A tryptophan on a β-strand marks the binding site on intraflagellar transport protein 22 homolog from Podoplea. Beside it lie two glutamates and a largely nonpolar helical stretch. The binder is a 64-residue helical miniprotein.

Target sequence: MYKLKLVLVGPTESGKSTLANFISDATETPITETYRPTHCVRILEFEATNLNVNNRYVKADVELWDVSGNPAFEPTWPALQRDAHGVVFVFNPDKEHHARELDAFHTEFVEKPGMSDTQCVVFAYFRDGRQENRGVKLSNHFNRIPQLEVNIDEEGNRLRSDFNTFISSILANLSERNEQEEMNIMSGKN

Starting binder: SKKELLIPVLLIVIRRIKEKDRKEIKKKLEKEGVTKEDVLEVIDKDKGFEKENIKEVKKLWFNN

Backbone model:
Amino acid sequence: MYKLKLVLVGPTESGKSTLANFISDATETPITETYRPTHCVRILEFEATNLNVNNRYVKADVELWDVSGNPAFEPTWPALQRDAHGVVFVFNPDKEHHARELDAFHTEFVEKPGMSDTQCVVFAYFRDGRQENRGVKLSNHFNRIPQLEVNIDEEGNRLRSDFNTFISSILANLSERNEQEEMNIMSGKN
Amino acid sequence: SKKELLIPVLLIVIRRIKEKDRKEIKKKLEKEGVTKEDVLEVIDKDKGFEKENIKEVKKLWFNN
């Protein structure tokens, strides 16, 4: 059984909490999930199943840390990022300022902690109905990070599949690292 | 102001922090000027924190 910490970041009004509720299998969606003025994060725990890692189906206990998009909490972000295995970005492409706000999250959750682009994914959540040639482009900080569209109402299974693919990729990297560590110990090199 | 933001973080996340790391986090918070009285004040002002988390945070400052 794997255990993962993922941080979920994005501007206010990005639909981030709605996506978090859907992925955690709270599809009857708690309608009272607004952040309290003093709470910078909510932690959603769930089990992800049927993850294909190195040709094995495994399970993972996921802690999804749904970080407040309110910039007043920016000083808390380094503490929330600590020991995260992956970063999930959410933005609304119909809102021009969201791309700039994602840059701030990238700096604090990816660049400064030294996370790899392979530990990141972007979900583009179109709130007003999707138009393929519409929406704000992200800065070059995101050039190597996958960007996936979100449509919970019509393609909810796709969102679950995309999320599971993302965390399977993270688990594959963790499994490979553990195997290398074991080989180093057995060889007597340290 | 860092105190006012960082104390709620600890009260939300303490049980997700490895026990061996909790003392180190306390030391870092004390370096930022956080005192036991600051922690108790936040707990008194906001009753929404989990009781088990409050207990674990209090152990850090009471069991120096």
């Amino acid at each position: 059984m794997y255990k993962l910490k993922l941080v979920l970041v994005g501007p206010t009004e990005s639909g981030k909490s709605t996506l978090a509720n859907f992925i955690s299998d709270a599809t009857e969606t708690p309608i009272t999930e607004t952040y309290r003025p003093t709470h910078c994060v909510r932690i959603l725990e769930f089990e992800a199943t049927n993850l294909n890692v190195n040709n094995r189906y495994v399970k993972a206990d996921v802690e999804l840390w749904d970080v407040s998009g309110n910039p007043a909490f920016e000083p808390t972000w380094p503490a929330l990022q600590r020991d995260a295995h992956g970063v999930v970005f959410v933005f609304n492409p119909d809102k021009e300022h969201h791309a700039r706000e994602l840059d701030a999250f990238h700096t604090e959750f990816v660049e400064k902690p030294g996370m790899s682009d392979t530990q990141c994914v972007v979900f583009a959540y179109f709130r007003d109905g999707r138009q393929e040639n519409r929406g704000v482009k992200l800065s070059n900080h995101f050039n190597r990070i996958p960007q996936l569209e979100v449509n919970i109402d019509e393609e909810g299974n796709r969102l679950r599949s995309d999320f599971n693919t993302f965390i399977s990729s993270i688990l594959a990297n963790l499994s490979e690292r553990n195997e290398q560590e074991e080989m180093n110990i057995m060889s007597g090199k340290n | 102001s860092k105190k006012e933001l960082l104390i709620p973080v600890l009260l939300i996340v303490i049980r997700r922090i490895k026990e061996k790391d909790r003392k180190e986090i306390k030391k870092k918070l004390e370096k930022e000027g956080v005192t036991k009285e600051d922690v108790l004040e936040v707990i008194d002002k906001d009753k929404g924190f989990e009781k088990e988390n409050i207990k674990e945070v209090k152990k850090l400052w009471f069991n120096n």

Nothing here has been assayed: all structures and effects on binding are model predictions. Binder helix 1 initially runs from target Phe73 and Pro75, past Cys40 and Val41, to Trp65. Each variant is compared with the baseline, the best design so far. Mutations are always in the binder, and the residues they touch are the target's.

## Positions 8 and 10

Pro8Ser/Leu10Met alters two helix 1 residues that have no lasting target contact. The variant is expected to bind about as well as the start, which remains the baseline. Neither replacement engages the target.

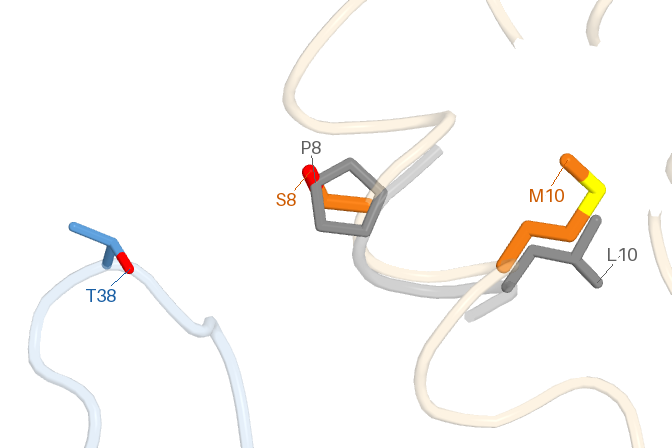
Pro8Ser/Leu10Met near target Thr38, with old side chains gray, new ones orange and target residues blue. Throughout, dashed lines are the polar contacts of just the one model drawn; the discussion ignores those that don't recur across predictions.

## Positions 46 and 49

Asp46Gly/Phe49Trp changes a loop where Asp46 grazes Arg36, Thr38 and His39, and Phe49 rests against His39. A weaker binder is expected. Both positions disengage and the binder shifts, perhaps because glycine loosens the loop or tryptophan fits poorly.

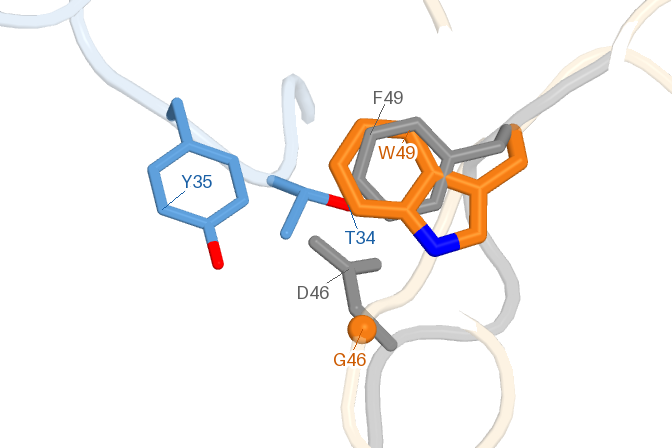
Asp46Gly/Phe49Trp with target Thr34 and Tyr35.

## Positions 16 and 49

Arg16Glu/Phe49Leu replaces the same phenylalanine and a helix 1 arginine that lies against Ile43, Glu63 and Trp65 and forms a salt bridge with Glu45. The variant is expected to be a much weaker binder. No reliable binding arrangement emerges, plausibly because the target's glutamates repel the new negative charge.

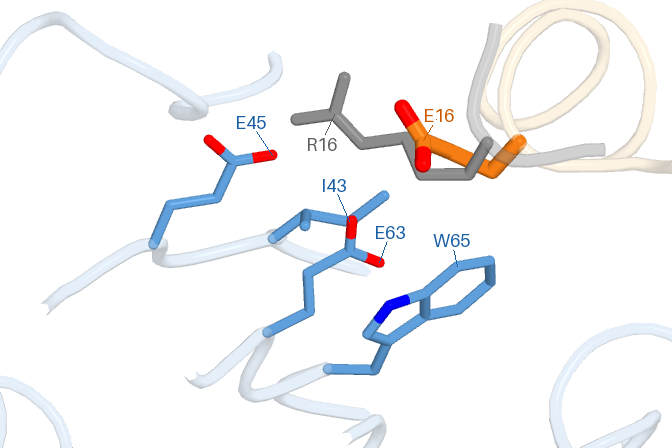
Arg16Glu with target Ile43, Glu45, Glu63 and Trp65.

## Positions 5 and 12

In Leu5Gln/Ile12Thr, the original leucine meets Phe73 and Pro75, and the isoleucine meets His39 and Val41. Far weaker binding is expected. Gln5 keeps only Phe73 and Thr12 loses its hold, suggesting that polar groups suit this face of helix 1 poorly.

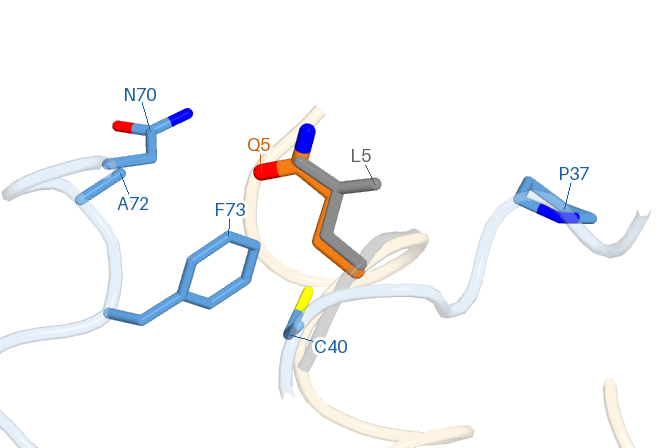
Leu5Gln with target Pro37, Cys40, Asn70, Ala72 and Phe73.

## Positions 8 and 25

Pro8Ser/Ile25Leu involves one residue each from helices 1 and 2, neither in steady contact with the target. This variant is expected to be a stronger binder and becomes the baseline. Leu25 settles against Thr76 and Ala79, while Ser8 only brushes Cys40. The binder repositions, bringing its Leu6 onto target Pro75, Val9 onto Phe73 and Val13 onto Leu80. Leucine's different branching may let helix 2 seat better, although neither mutation is tested alone.

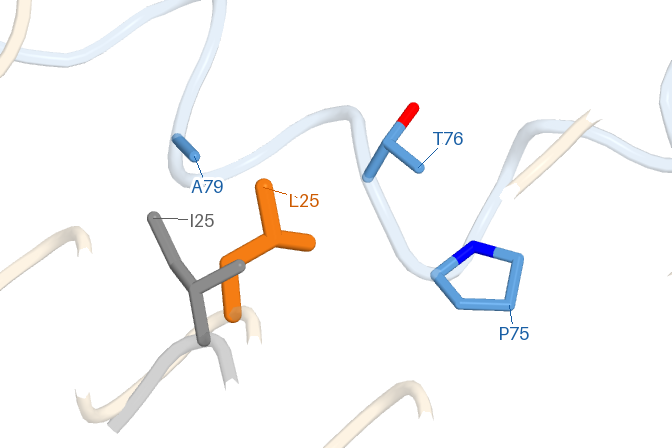
Ile25Leu with target Pro75, Thr76 and Ala79.

## Positions 2 and 12

Lys2Ile/Ile12Ala changes a lysine lying on Ala72 and the isoleucine now touching Cys40 and Val41. The expectation is a weaker binder. Ile2 retains Ala72, but Ala12 merely skims Tyr35 and Val41, so lost bulk at position 12 is the likelier cause.

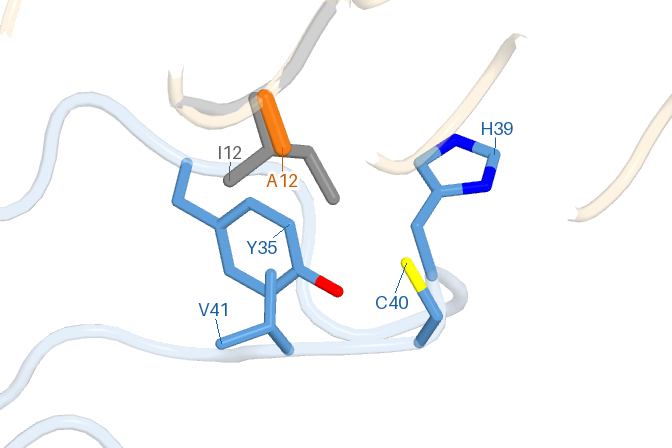
Ile12Ala with target Tyr35, His39, Cys40 and Val41.

## Positions 6 and 28

Leu6Val/Lys28Val substitutes a leucine resting on Pro75 and a helix 2 lysine resting on Pro78. Binding is expected to weaken sharply. Neither valine holds a contact, and the binder moves, losing its Val9 contact with Phe73 and its Val13 contact with Leu80. Valine is probably too short to reach the prolines.

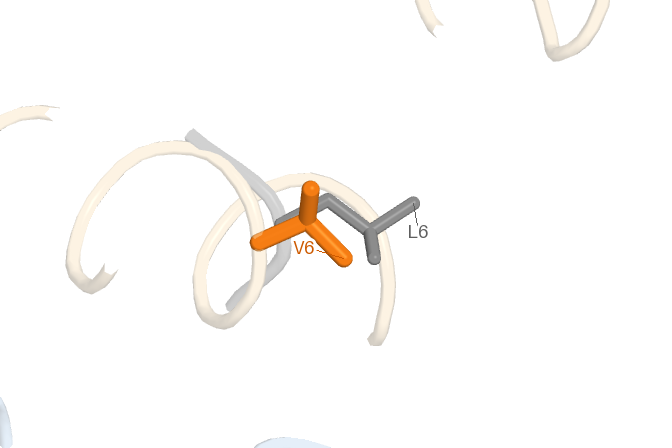
Leu6Val, with no target residue close enough to draw.

## Positions 6 and 32

Leu6Ile/Glu32Ser concerns residues that meet Pro75 from helices 1 and 2. The variant is expected to be a far weaker binder. Ile6 scarcely reaches the proline, Ser32 leaves it, and the binder shifts again. Since isoleucine is as large as leucine, shape may matter at position 6, though the shortened side chain at 32 could equally be responsible.

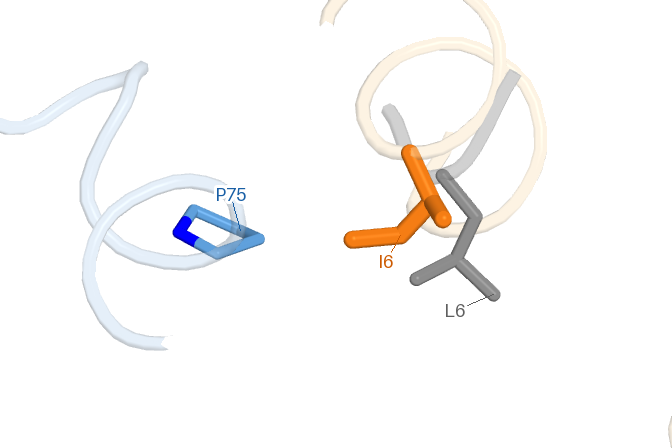
Leu6Ile with target Pro75.

## Positions 11 and 41

Leu11Phe/Glu41Ser alters residues in helices 1 and 3 that make no stable target contact. A stronger binder is expected, and both mutations enter the baseline. The new side chains also stay off the target, while binder Leu6 moves from Pro75 to Phe73. These contacts do not explain the gain.

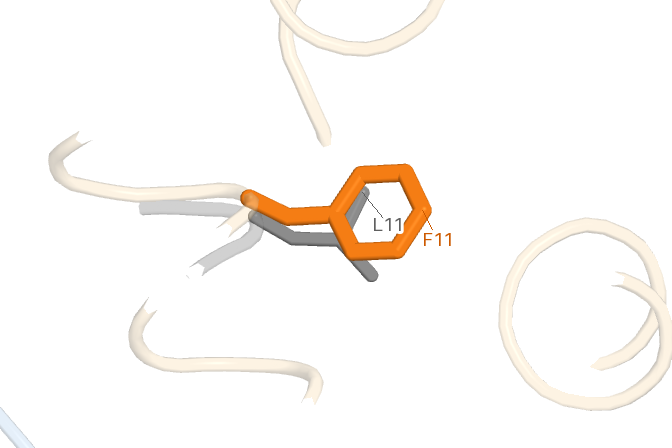
Leu11Phe, with no target residue close enough to draw.

## Positions 18 and 25

Lys18Trp/Leu25Met replaces a loop lysine salt-bridged to Asp83 and the leucine on Thr76 and Ala79. Expected binding is essentially unchanged, so the baseline stands. Trp18 lies against Arg82 and Asp83, hydrogen bonding to the latter. Met25 keeps only Thr76, but binder Ile17 and Asp21 take up Ala79. Gains and losses may cancel.

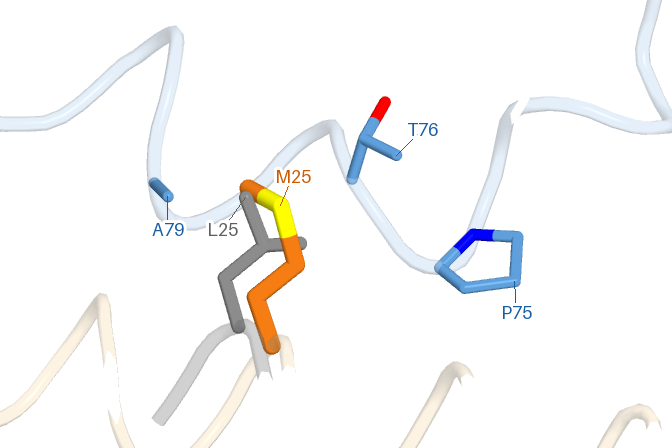
Leu25Met with target Pro75, Thr76 and Ala79.

## Positions 16 and 49 again

Arg16Ala/Phe49Met removes the arginine, which now covers Ile43 and Trp65 and pairs with both Glu45 and Glu63, along with a phenylalanine no longer in contact. The result is expected to be a weaker binder. Ala16 retains only Trp65, and Met49 grazes Arg36. The missing salt bridges are a likely cause.

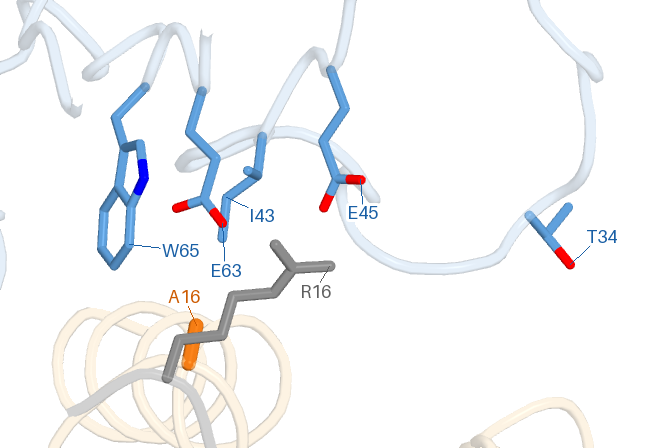
Arg16Ala with target Thr34, Ile43, Glu45, Glu63 and Trp65.

## Positions 2 and 49

Lys2Met/Phe49Val exchanges the lysine on Ala72 and the disengaged phenylalanine. The variant is expected to be a comparable binder and is not carried forward. Met2 touches Phe73 as well as Ala72, and Val49 stays clear of the target. Both positions appear tolerant in this baseline.

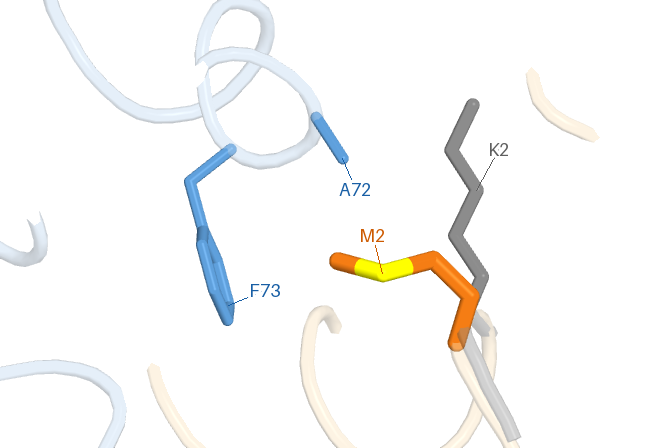
Lys2Met with target Ala72 and Phe73.

## Positions 21 and 49

Asp21Trp/Phe49Trp again changes Phe49, together with a helix 2 aspartate that forms a salt bridge with Arg82 but sits near the like-charged Asp83. Weaker binding is expected. Trp21 lies on Arg82 and hydrogen bonds to Asp83, Trp49 makes no lasting contact, and binder Val13 loses Leu80. The salt bridge may be worth more than relief from the repulsion, although Trp49 could also contribute.

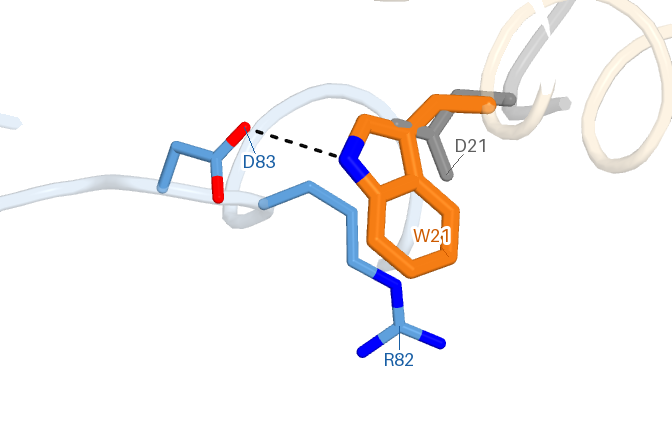
Asp21Trp with target Arg82 and Asp83.

## Positions 28 and 49

Lys28Leu/Phe49Leu replaces the lysine now spanning Pro75 and Pro78, plus the same unengaged phenylalanine. A much weaker binder is expected. Leu28 reaches only Pro78 and Leu49 remains unengaged, while binder Val13 loses Leu80 and Leu25 loses Thr76. Lysine's long, flexible chain seems to fit the prolines better than a branched one.

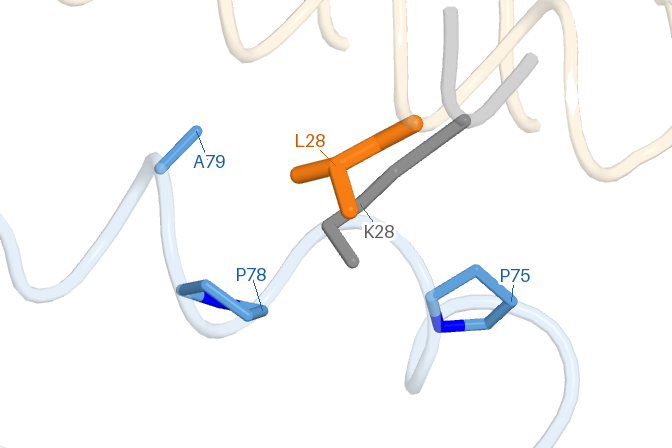
Lys28Leu with target Pro75, Pro78 and Ala79.

## Positions 25 and 32

Leu25Ala/Glu32Thr shortens helix 2 residues that touch Thr76 and Ala79, and Pro75, respectively. The variant is expected to be a weaker binder. Both positions let go and the binder shifts, its Val9 losing Cys40 and Phe73. Helix 2 contacts may therefore help hold helix 1 in place.

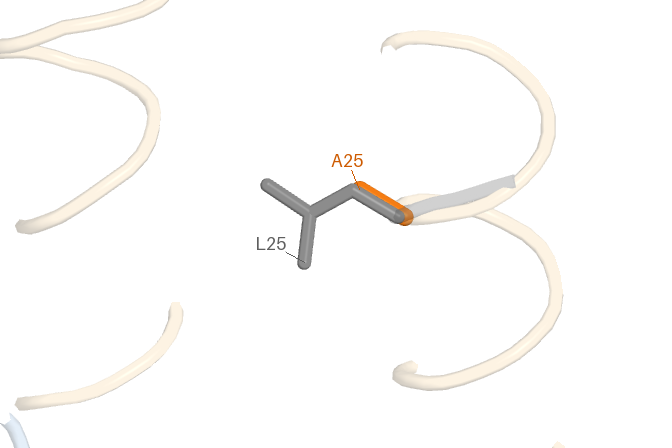
Leu25Ala, with no target residue close enough to draw.

## Positions 24 and 28

Glu24Ala/Lys28Gly removes a glutamate paired with Arg82 and the lysine across Pro75 and Pro78. Expected binding falls steeply. Neither replacement holds onto the target, and glycine may also destabilize helix 2. Because binder Glu24 loses this salt bridge in Lys18Trp/Leu25Met without a net predicted cost, position 28 is the stronger suspect.

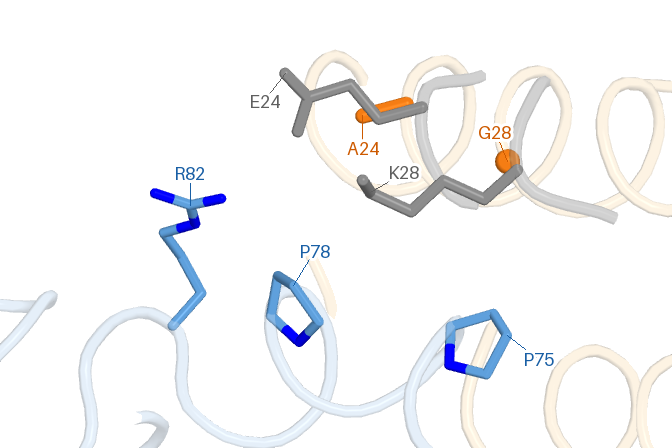
Glu24Ala/Lys28Gly with target Pro75, Pro78 and Arg82.

## Positions 6 and 9

Leu6Met/Val9Thr changes the leucine on Phe73 and a valine nestled among Cys40, Val41, Phe73 and Thr76. This is expected to be a far weaker binder. Met6 adds Pro75 and Thr76, while Thr9 gains Leu80 but loses Val41 and Phe73. Threonine resembles valine in shape, so the cost may come from placing a hydroxyl in mostly nonpolar surroundings.

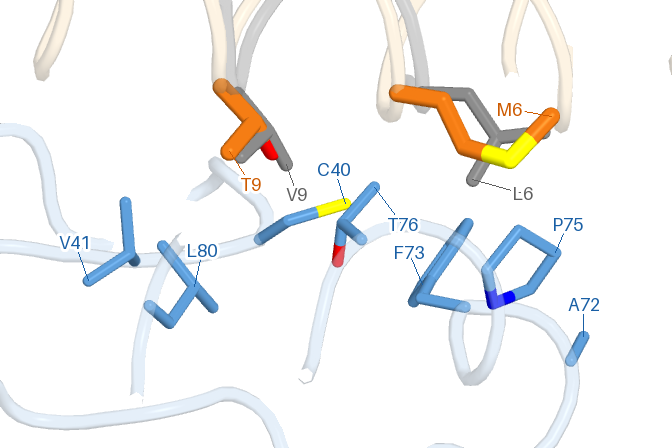
Leu6Met/Val9Thr with target Cys40, Val41, Ala72, Phe73, Pro75, Thr76 and Leu80.

## Positions 9 and 12

Val9Ala/Ile12Ala trims that valine and the isoleucine resting on Val41. Much weaker binding is expected. Ala9 keeps just Cys40 and Phe73, Ala12 meets Thr38 instead, and the binder shifts, its Val13 losing Trp65 and Leu25 losing Ala79. Alanines probably leave this surface underfilled.

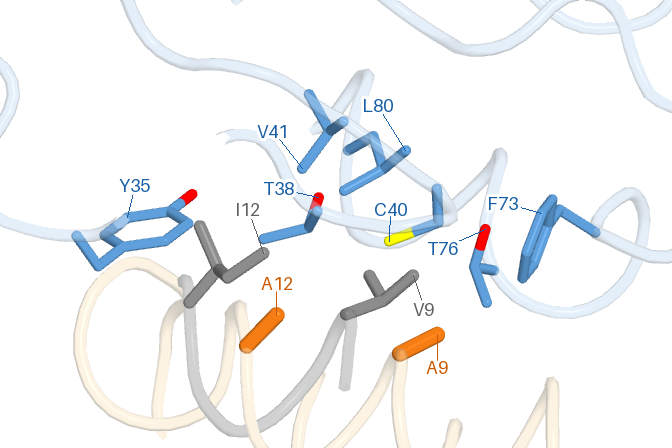
Val9Ala/Ile12Ala with target Tyr35, Thr38, Cys40, Val41, Phe73, Thr76 and Leu80.

## What the predictions favor

The best design carries Pro8Ser/Leu11Phe/Ile25Leu/Glu41Ser. It is expected to be a much stronger binder than the start, and its interface is modelled with confidence.

Final binder: SKKELLISVLFIVIRRIKEKDRKELKKKLEKEGVTKEDVLSVIDKDKGFEKENIKEVKKLWFNN

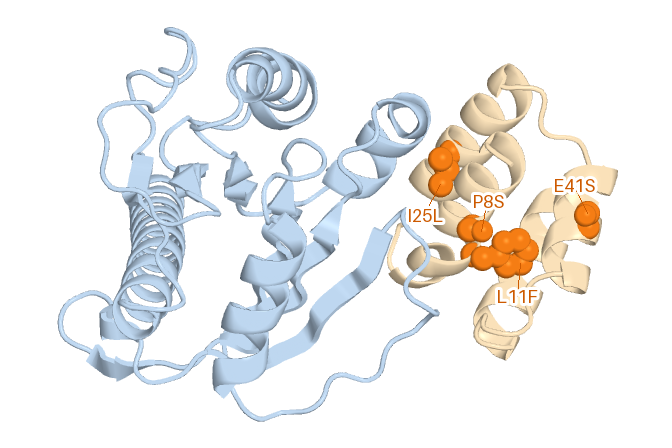
The final complex, with the target pale blue, the binder pale orange and side chains that differ from the start as orange spheres.

Because mutations come in pairs, preferences at single positions are inferred. On helix 1, the predictions favor a nonpolar face: binder Leu5 and Leu6 on target Phe73, Val9 among Cys40, Val41, Phe73 and Thr76, Ile12 on Val41, and Val13 on Trp65 and Leu80. Binder position 16 favors arginine, which both covers Trp65 and pairs with Glu45 and Glu63.

On helix 2, they favor a sizeable nonpolar residue at 25 against target Thr76 and Ala79, long side chains such as Lys28 and Glu32 on the prolines, and aspartate at 21 facing Arg82. Binder positions 2, 18 and 49 allow some variation. The predictions disfavor small or polar residues on the contact face of helix 1, negative charge at 16, and shorter side chains at 28 or 32.